The target is fatty acid-binding protein 12 from Thoracicalcarea, and the binder is a nanobody. Residues are numbered sequentially along each chain as shown.

Target sequence: MTIPGVYRHESSENLDAFFSAVGVPWVPRKIMCNSHPCVEVTDEGEDSFRIKTVTMLKTLDRKFKLGEKFEDSLMSGDKTENVIRREGDSLIQEQDSVKGKIVITRAFTEAGMDMTLEHKDSGVKATRHFRRRTTA

Starting nanobody sequence: QVQLQESGGGLVQPGGSLRLSCAASGSTLINYFLGWYRQDPGKGRELVALINPRGSSDYAGSVKGRFTISRDNAKNTVYLEMSSLKPEDTAVYYCNAVLFKNFYKYEQFWGQGTQVTVSS

Co-folded model of the target and the binder:
Amino acid sequence: MTIPGVYRHESSENLDAFFSAVGVPWVPRKIMCNSHPCVEVTDEGEDSFRIKTVTMLKTLDRKFKLGEKFEDSLMSGDKTENVIRREGDSLIQEQDSVKGKIVITRAFTEAGMDMTLEHKDSGVKATRHFRRRTTA
Amino acid sequence: QVQLQESGGGLVQPGGSLRLSCAASGSTLINYFLGWYRQDPGKGRELVALINPRGSSDYAGSVKGRFTISRDNAKNTVYLEMSSLKPEDTAVYYCNAVLFKNFYKYEQFWGQGTQVTVSS
């Protein structure tokens, strides 16, 4: 049971370039790059998960079923169409919007979660590294 | 129209402390995201610290543990407490206030800047 848990952001690589490629304006981009989000992943049963992300700008709370399309939005408000699949201890999200295709890979381990973000149209990739919070 | 005025900059020795203040006029800051940015000669402006309307804060890695941002909405003021200052902290420090009208649009205002110099 590696995927469910609470994860605290520790570090990122290339995140400013990724957000720039997606079209995030300068001030919101700086705010997002310098925040340390907390991510809570809950197994909802029946191939369903909940991912709650607490940031300085907004709390994002998503429920989804693996393999089923769902609608969401970027921080800019542009609508997105999403499908998430599971491959072992990874959740792979394919997200489509007017900003292009973004692939988000969340790889879970006992120590934490490594998130890879790829903007397909530009080829720009970023990573975000989270440590698993020990349960009290 | 919001006007921001920084104060508290100056010359300080390494290891020293300073408190920057940024007072606003023209509107209350209660719903604003507030931040401190700094700029070295020949570099772009970089974010140092942020505080949201609810009081949650975040910091650039290079200043975490040494700097503290805070807000006093009653005084319409945001602060940056700087300690354990290093020569690398030498920069012009700018106050920034951002009002998000919705998650897609924002207005922002900047102060004129205050010089911080850390030199022995």

All structures and binding outcomes here are computed rather than measured, so experiments could tell a different story.

## Design 1: D58S

In terms of binding, D58S is predicted to be an improvement over the working design, which at this point is the starting nanobody. Position 58 lies in CDR2. The original Asp58 sits against target residues Ser35, His36 and Met56, and hydrogen-bonds to both the backbone and the side chain of His36. Ser58 gives up the His36 bonds, forms one to the backbone of Asn34 and stays in contact with Met56. Elsewhere, binder Tyr106 loses its contact with target Val27. A likely reason for the gain is that a small neutral side chain avoids the cost of stripping water from a charged one. D58S is carried forward.

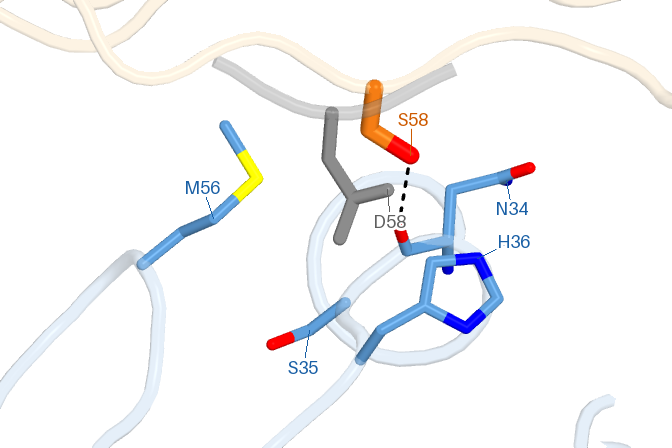
Close-up of D58S, with the old side chain in gray, the new one in orange and target residues Asn34, Ser35, His36 and Met56 in blue. Only one of the repeated predictions is pictured each time, with dashes for its possible hydrogen bonds; a bond that most other predictions lack is treated as absent in the text.

## Design 2: S57W

It would seem that S57W leaves the predicted affinity for the target about where it was. Ser57, the CDR2 neighbor of position 58, makes only marginal contact with target Met56. Trp57 is far larger and aromatic, yet its contact with Met56 is just as slight. The added surface probably brings little because it finds no new partner on the target. The working design keeps Ser57.

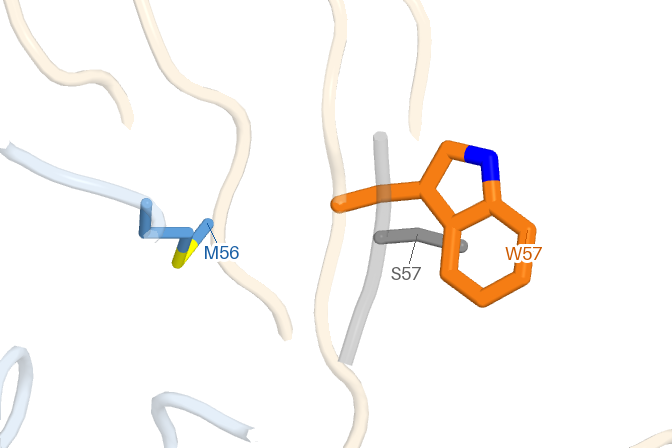
Close-up of S57W beside target residue Met56.

## Design 3: S58G

The predicted verdict on S58G is essentially unchanged binding. In the working design, Ser58 hydrogen-bonds to the backbone of target Asn34 and rests against Met56. Glycine has no side chain to do either, and only grazes those two residues. Meanwhile, binder Val98 and Tyr106 both gain contact with target Val27, which may offset the loss. The result suggests that the Ser58 hydrogen bond contributes little on its own, and it fits the idea that losing the charge of Asp58 matters more than what replaces it. Ser58 stays.

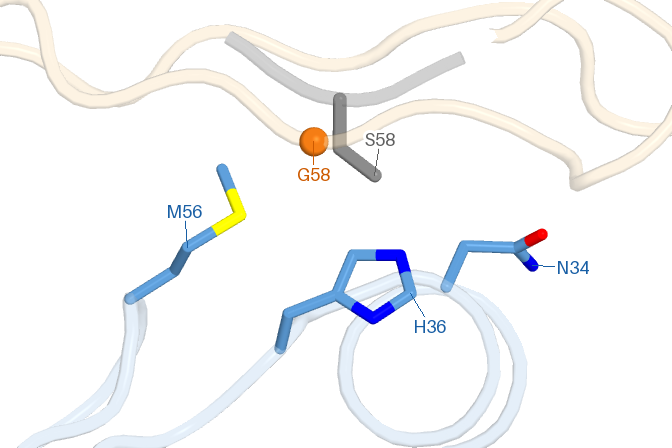
Close-up of S58G, with target residues Asn34, His36 and Met56.

## Design 4: F103V

The predicted binding call for F103V against the target is a gain. Phe103, in CDR3, lies against target Val24, Pro28, Met32, Leu57 and Met75. Val103 keeps all of these except Leu57. Around it, binder Phe33 gains contact with target Ile31, and Tyr104 forms a hydrogen bond to the backbone of Val22. The smaller side chain is still nonpolar, so it suits these surroundings, and its lower bulk may let neighboring residues settle better. F103V joins D58S in the working design.

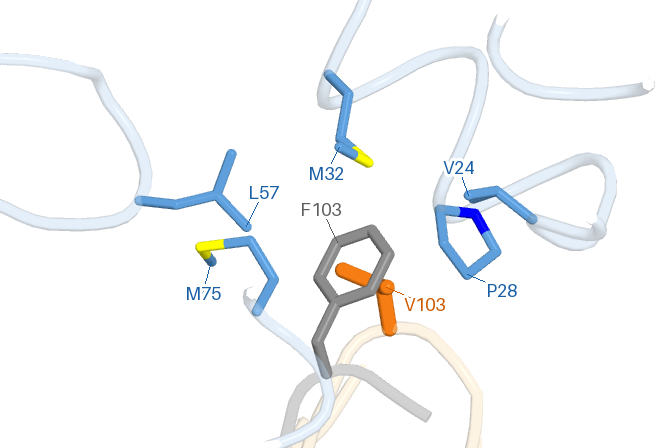
Close-up of F103V, the old binder laid onto the new pose, with target residues Val24, Pro28, Met32, Leu57 and Met75.

## Design 5: L50K

With L50K, the predicted hold of the binder on the target loosens by a large margin. Leu50, in CDR2, sits against target Ile31 and Met56, two nonpolar side chains. With Lys50 the model no longer settles on a reliable placement, so no replacement contacts can be read. The probable reason is that a positively charged side chain is poorly matched to a greasy pocket that leucine fills comfortably. Leu50 is retained.

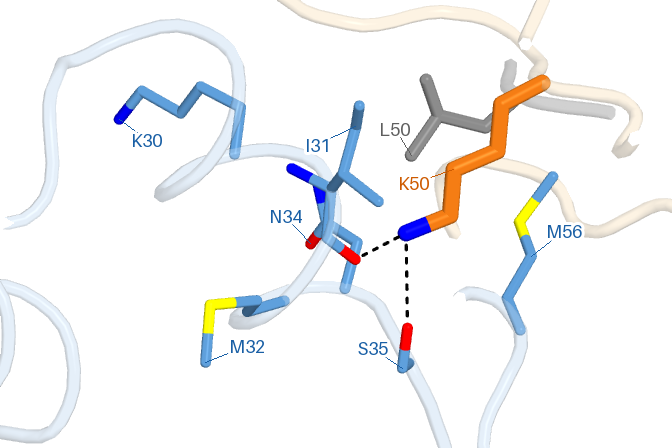
Close-up of L50K, with target residues Lys30, Ile31, Met32, Asn34, Ser35 and Met56.

## Design 6: F100Y

Variant F100Y behaves as a compromised binder in the prediction. Phe100, in CDR3, touches target Pro28, Ile31 and Leu57. Tyr100 keeps Ile31 and Leu57 but loses Pro28. The change also spreads: binder Phe33 loses Ile31, Val103 loses Met32, and Tyr104 loses its hydrogen bond to the backbone of Val22. Tyrosine differs from phenylalanine only by a hydroxyl group, so the likely problem is a polar group placed among nonpolar neighbors. Phe100 remains.

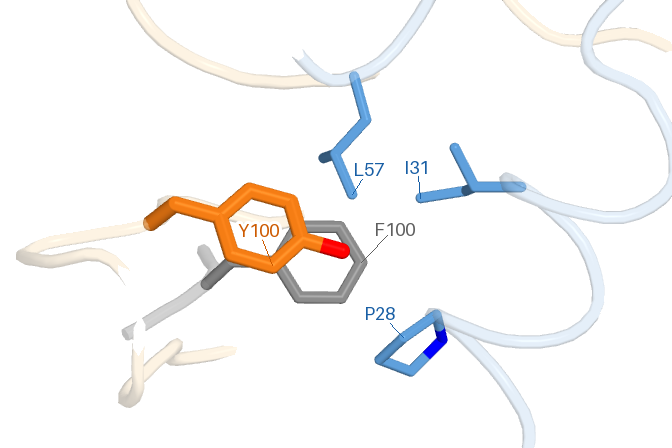
Close-up of F100Y, with target residues Pro28, Ile31 and Leu57.

## Design 7: Y104M/E107R

In terms of binding, Y104M/E107R is predicted to be an improvement over the working design. Both mutations are in CDR3. Tyr104 hydrogen-bonds to the backbone of target Val22 and touches Gly23, Val24, Pro25, Ser76 and Lys99. Met104 keeps only Pro25 and Ser76. Position 107 has no steady contact with the target, either as glutamate or as arginine. Nearby, binder Val103 gains a backbone-to-backbone hydrogen bond with Met75 and a contact with Ser76. Those gains may help, but the contacts lost at position 104 leave the improvement only partly explained, and the two mutations are not tested apart. Both are carried forward.

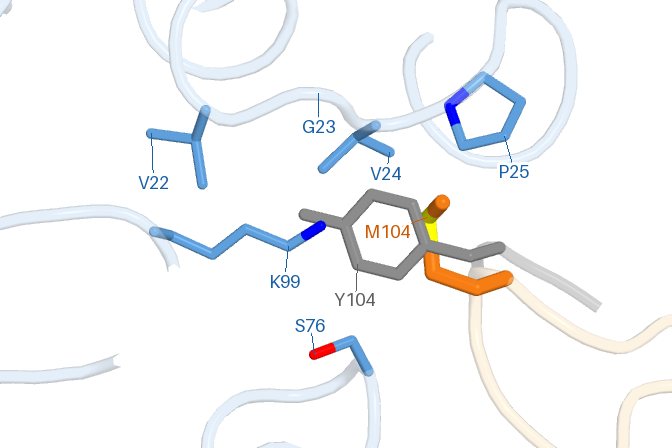
Close-up of Y104M, with target residues Val22, Gly23, Val24, Pro25, Ser76 and Lys99.

## Design 8: V103F

It would seem that V103F leaves the predicted affinity for the target lower. This restores the starting residue at position 103 within the newer background. Val103 touches target Val24, Pro28, Met32, Met75 and Ser76, and shares a backbone hydrogen bond with Met75. Phe103 keeps that bond and regains Leu57, but loses Val24 and Ser76. As in the earlier exchange at this position, the compact side chain is favored over the aromatic ring, probably because the ring is too bulky for the space. Val103 stays.

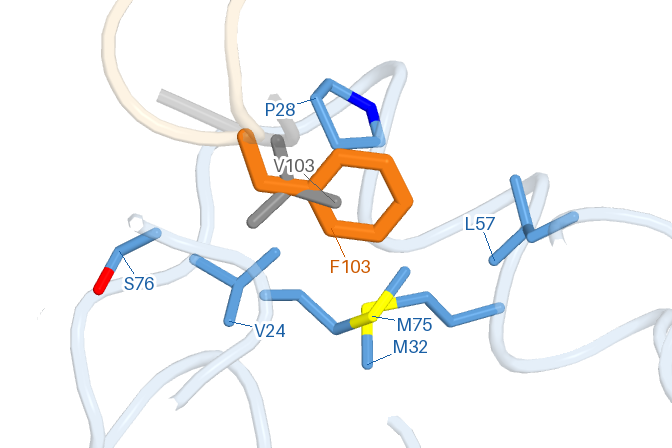
Close-up of V103F, with target residues Val24, Pro28, Met32, Leu57, Met75 and Ser76.

## Design 9: Y59W/Y106K

The predicted verdict on Y59W/Y106K is sharply reduced binding. Tyr59, in CDR2, only brushes target Asn34, whereas Tyr106, in CDR3, rests against Pro25 and Pro28. With both mutations present, the model finds no dependable placement, so the new contacts are unknown. Replacing an aromatic ring beside two prolines with a charged lysine is a plausible cause, but the tryptophan at position 59 could also contribute, and nothing here separates them. Neither mutation is kept.

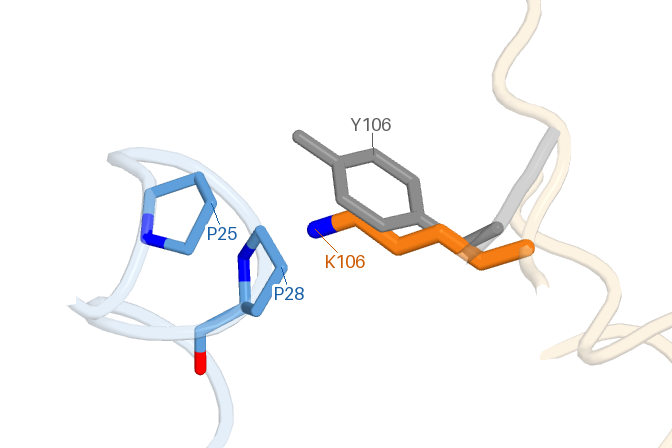
Close-up of Y106K, the variant laid onto the earlier design's pose, with target residues Pro25 and Pro28.

## Design 10: S58Y/F100L

The predicted binding call for S58Y/F100L against the target is a loss, and a large one. Tyr58 exchanges Ser58's hydrogen bond to the backbone of Asn34 for one to that residue's side chain, and loses contact with Met56. Leu100 still touches Pro28, Ile31 and Leu57, just as Phe100 does. Binder Val98 gains Ile31, while Asn52 loses its hydrogen bond to the backbone of Met56. The bulk of Tyr58 may disturb this part of CDR2, but the pair is tested only together, so the blame cannot be assigned. The working design is unchanged.

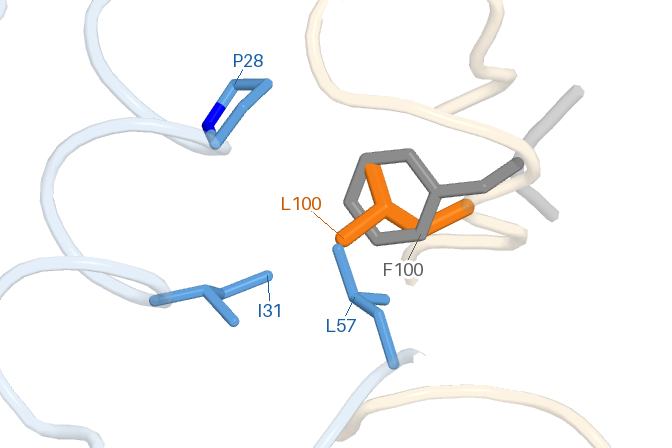
Close-up of F100L, with target residues Pro28, Ile31 and Leu57.

## Design 11: N102W/M104T

With N102W/M104T, the predicted hold of the binder on the target loosens. Both positions are in CDR3. Asn102 hydrogen-bonds to the backbone of target Ser76 and rests against the same residue. Trp102 loses the bond but spreads over Met75, Ser76 and Gly77. Thr104 keeps Ser76 but not Pro25, which Met104 touches. Binder Val98 gains Ile31, and Val103 loses Ser76. The lost hydrogen bond and the shorter, more polar side chain at 104 could each weaken binding; their shares remain unknown. Asn102 and Met104 are retained.

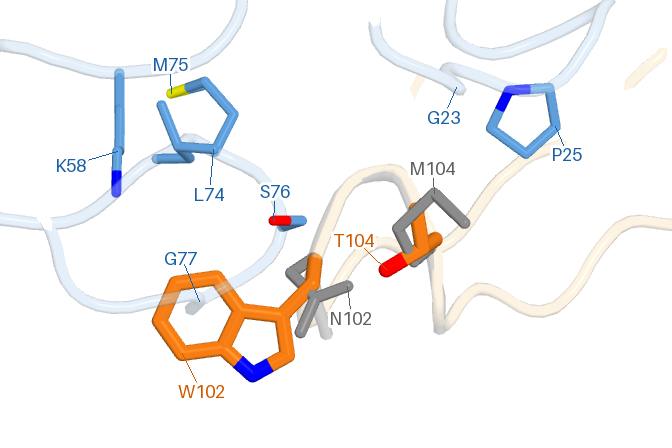
Close-up of N102W and M104T, with target residues Gly23, Pro25, Lys58, Leu74, Met75, Ser76 and Gly77.

## Design 12: F33I

Variant F33I behaves in the prediction as a binder roughly equivalent to the working design. Phe33, in CDR1, touches target Ile31, Met56 and Leu57. Ile33 keeps Ile31 and Leu57 but not Met56, and binder Ser58 also loses Met56. Val98 gains Ile31. Isoleucine is smaller but still nonpolar, which probably suffices for this greasy patch. With no predicted advantage, the mutation is not adopted.

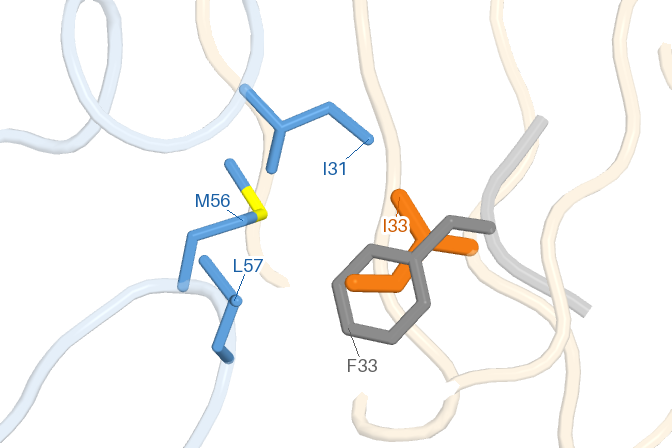
Close-up of F33I, with target residues Ile31, Met56 and Leu57.

## Design 13: Y59T/F100M

In terms of binding, Y59T/F100M is predicted to be neither a clear gain nor a loss relative to the working design. Thr59 gives up Tyr59's faint contact with Asn34. Met100 keeps all of Phe100's partners: Pro28, Ile31 and Leu57. Other contacts shift: Leu50 trades Met56 for Asn34, Leu47 loses Asn34, Asn52 loses its hydrogen bond to the backbone of Met56, and Val98 gains Ile31. A long, flexible nonpolar side chain appears able to stand in for the ring at position 100, although opposing effects from the two mutations could be hidden. The working design stands.

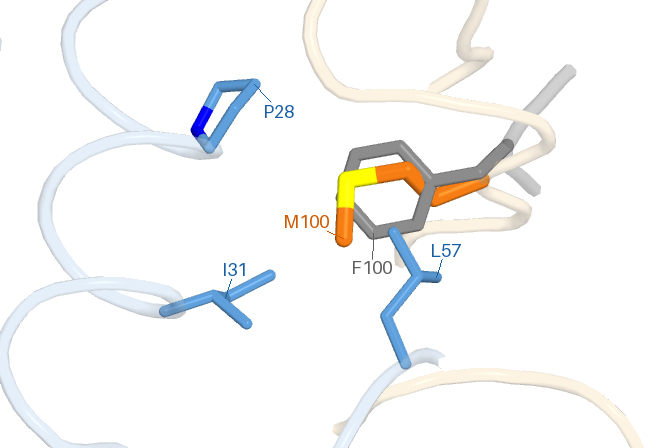
Close-up of F100M, with target residues Pro28, Ile31 and Leu57.

## Design 14: F33I/N52L

It would seem that F33I/N52L leaves the predicted affinity for the target far lower. Ile33 now touches only Ile31. Asn52, in CDR2, hydrogen-bonds to the backbone of target Met56; Leu52 cannot, and rests against Met56 instead. Binder Ser58 loses Met56, and Val103 loses its backbone hydrogen bond with Met75. Since F33I alone is about neutral, the damage appears with N52L, at least alongside Ile33. The missing Asn52 bond is not a full explanation, because the preceding design also lacks it without a predicted penalty. Neither mutation is adopted.

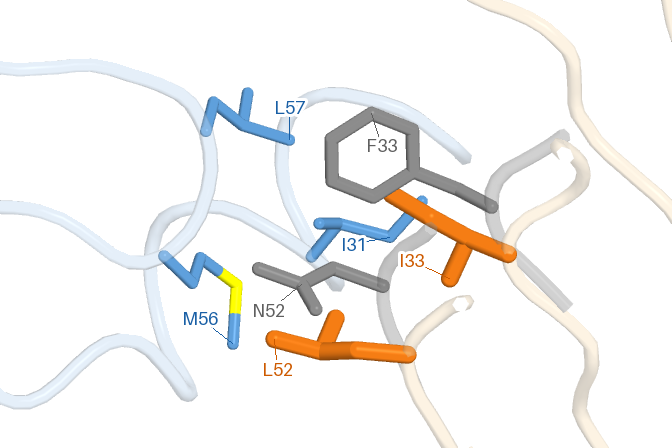
Close-up of F33I and N52L, with target residues Ile31, Met56 and Leu57.

## Design 15: F100V

The predicted verdict on F100V is greatly reduced binding. Phe100 bridges target Pro28, Ile31 and Leu57, while Val100 holds only Leu57. Valine is nonpolar too, so polarity is not the issue; it is probably too short to fill the space. Phe100 stays.

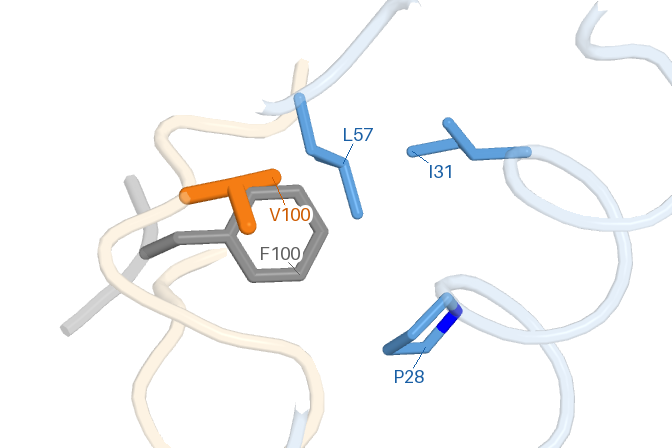
Close-up of F100V, with target residues Pro28, Ile31 and Leu57.

## The best design

The best design is the one reached with Y104M/E107R, which also carries D58S and F103V. It is predicted to bind far better than the starting nanobody, though its modelled interface is only moderately confident.

Final nanobody sequence: QVQLQESGGGLVQPGGSLRLSCAASGSTLINYFLGWYRQDPGKGRELVALINPRGSSSYAGSVKGRFTISRDNAKNTVYLEMSSLKPEDTAVYYCNAVLFKNVMKYRQFWGQGTQVTVSS

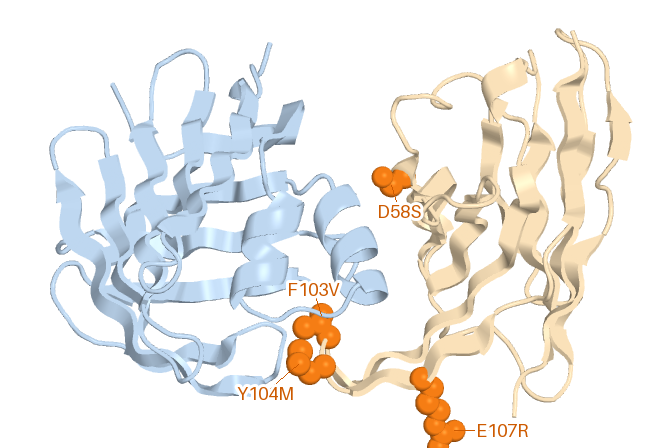
The whole final complex, with the target in pale blue, the binder in pale orange and the side chains that differ from the start as orange spheres.

## What this target wants from a binder

The predictions favor a nonpolar core set against target Pro28, Ile31, Met56 and Leu57. Position 100 is its most thoroughly tested part: it needs a large nonpolar side chain. Phenylalanine serves well, methionine appears tolerable, and tyrosine and valine are both predicted to weaken binding. Leucine remains unresolved, having been tested only beside S58Y. Leu50 should stay nonpolar rather than become lysine, while position 33 accepts phenylalanine or isoleucine.

At position 103, compact valine is favored over phenylalanine in both backgrounds tried. At position 58, small and neutral is favored: serine and glycine perform alike, aspartate is worse, and tyrosine is suspect. Asn52 is best kept, although its hydrogen bond alone does not account for its value.

Met104 and Asn102 belong to the best design, but their individual contributions are unproven. Tyr106, beside Pro25 and Pro28, is a risky place for lysine, with the same caution about paired mutations. Framework residues Tyr37 and Trp110 rest against target Trp26 and are never varied, so keeping them is prudent rather than demonstrated. Above all, the predictions advise against placing charge in the nonpolar core, or adding bulk where a small side chain already fits.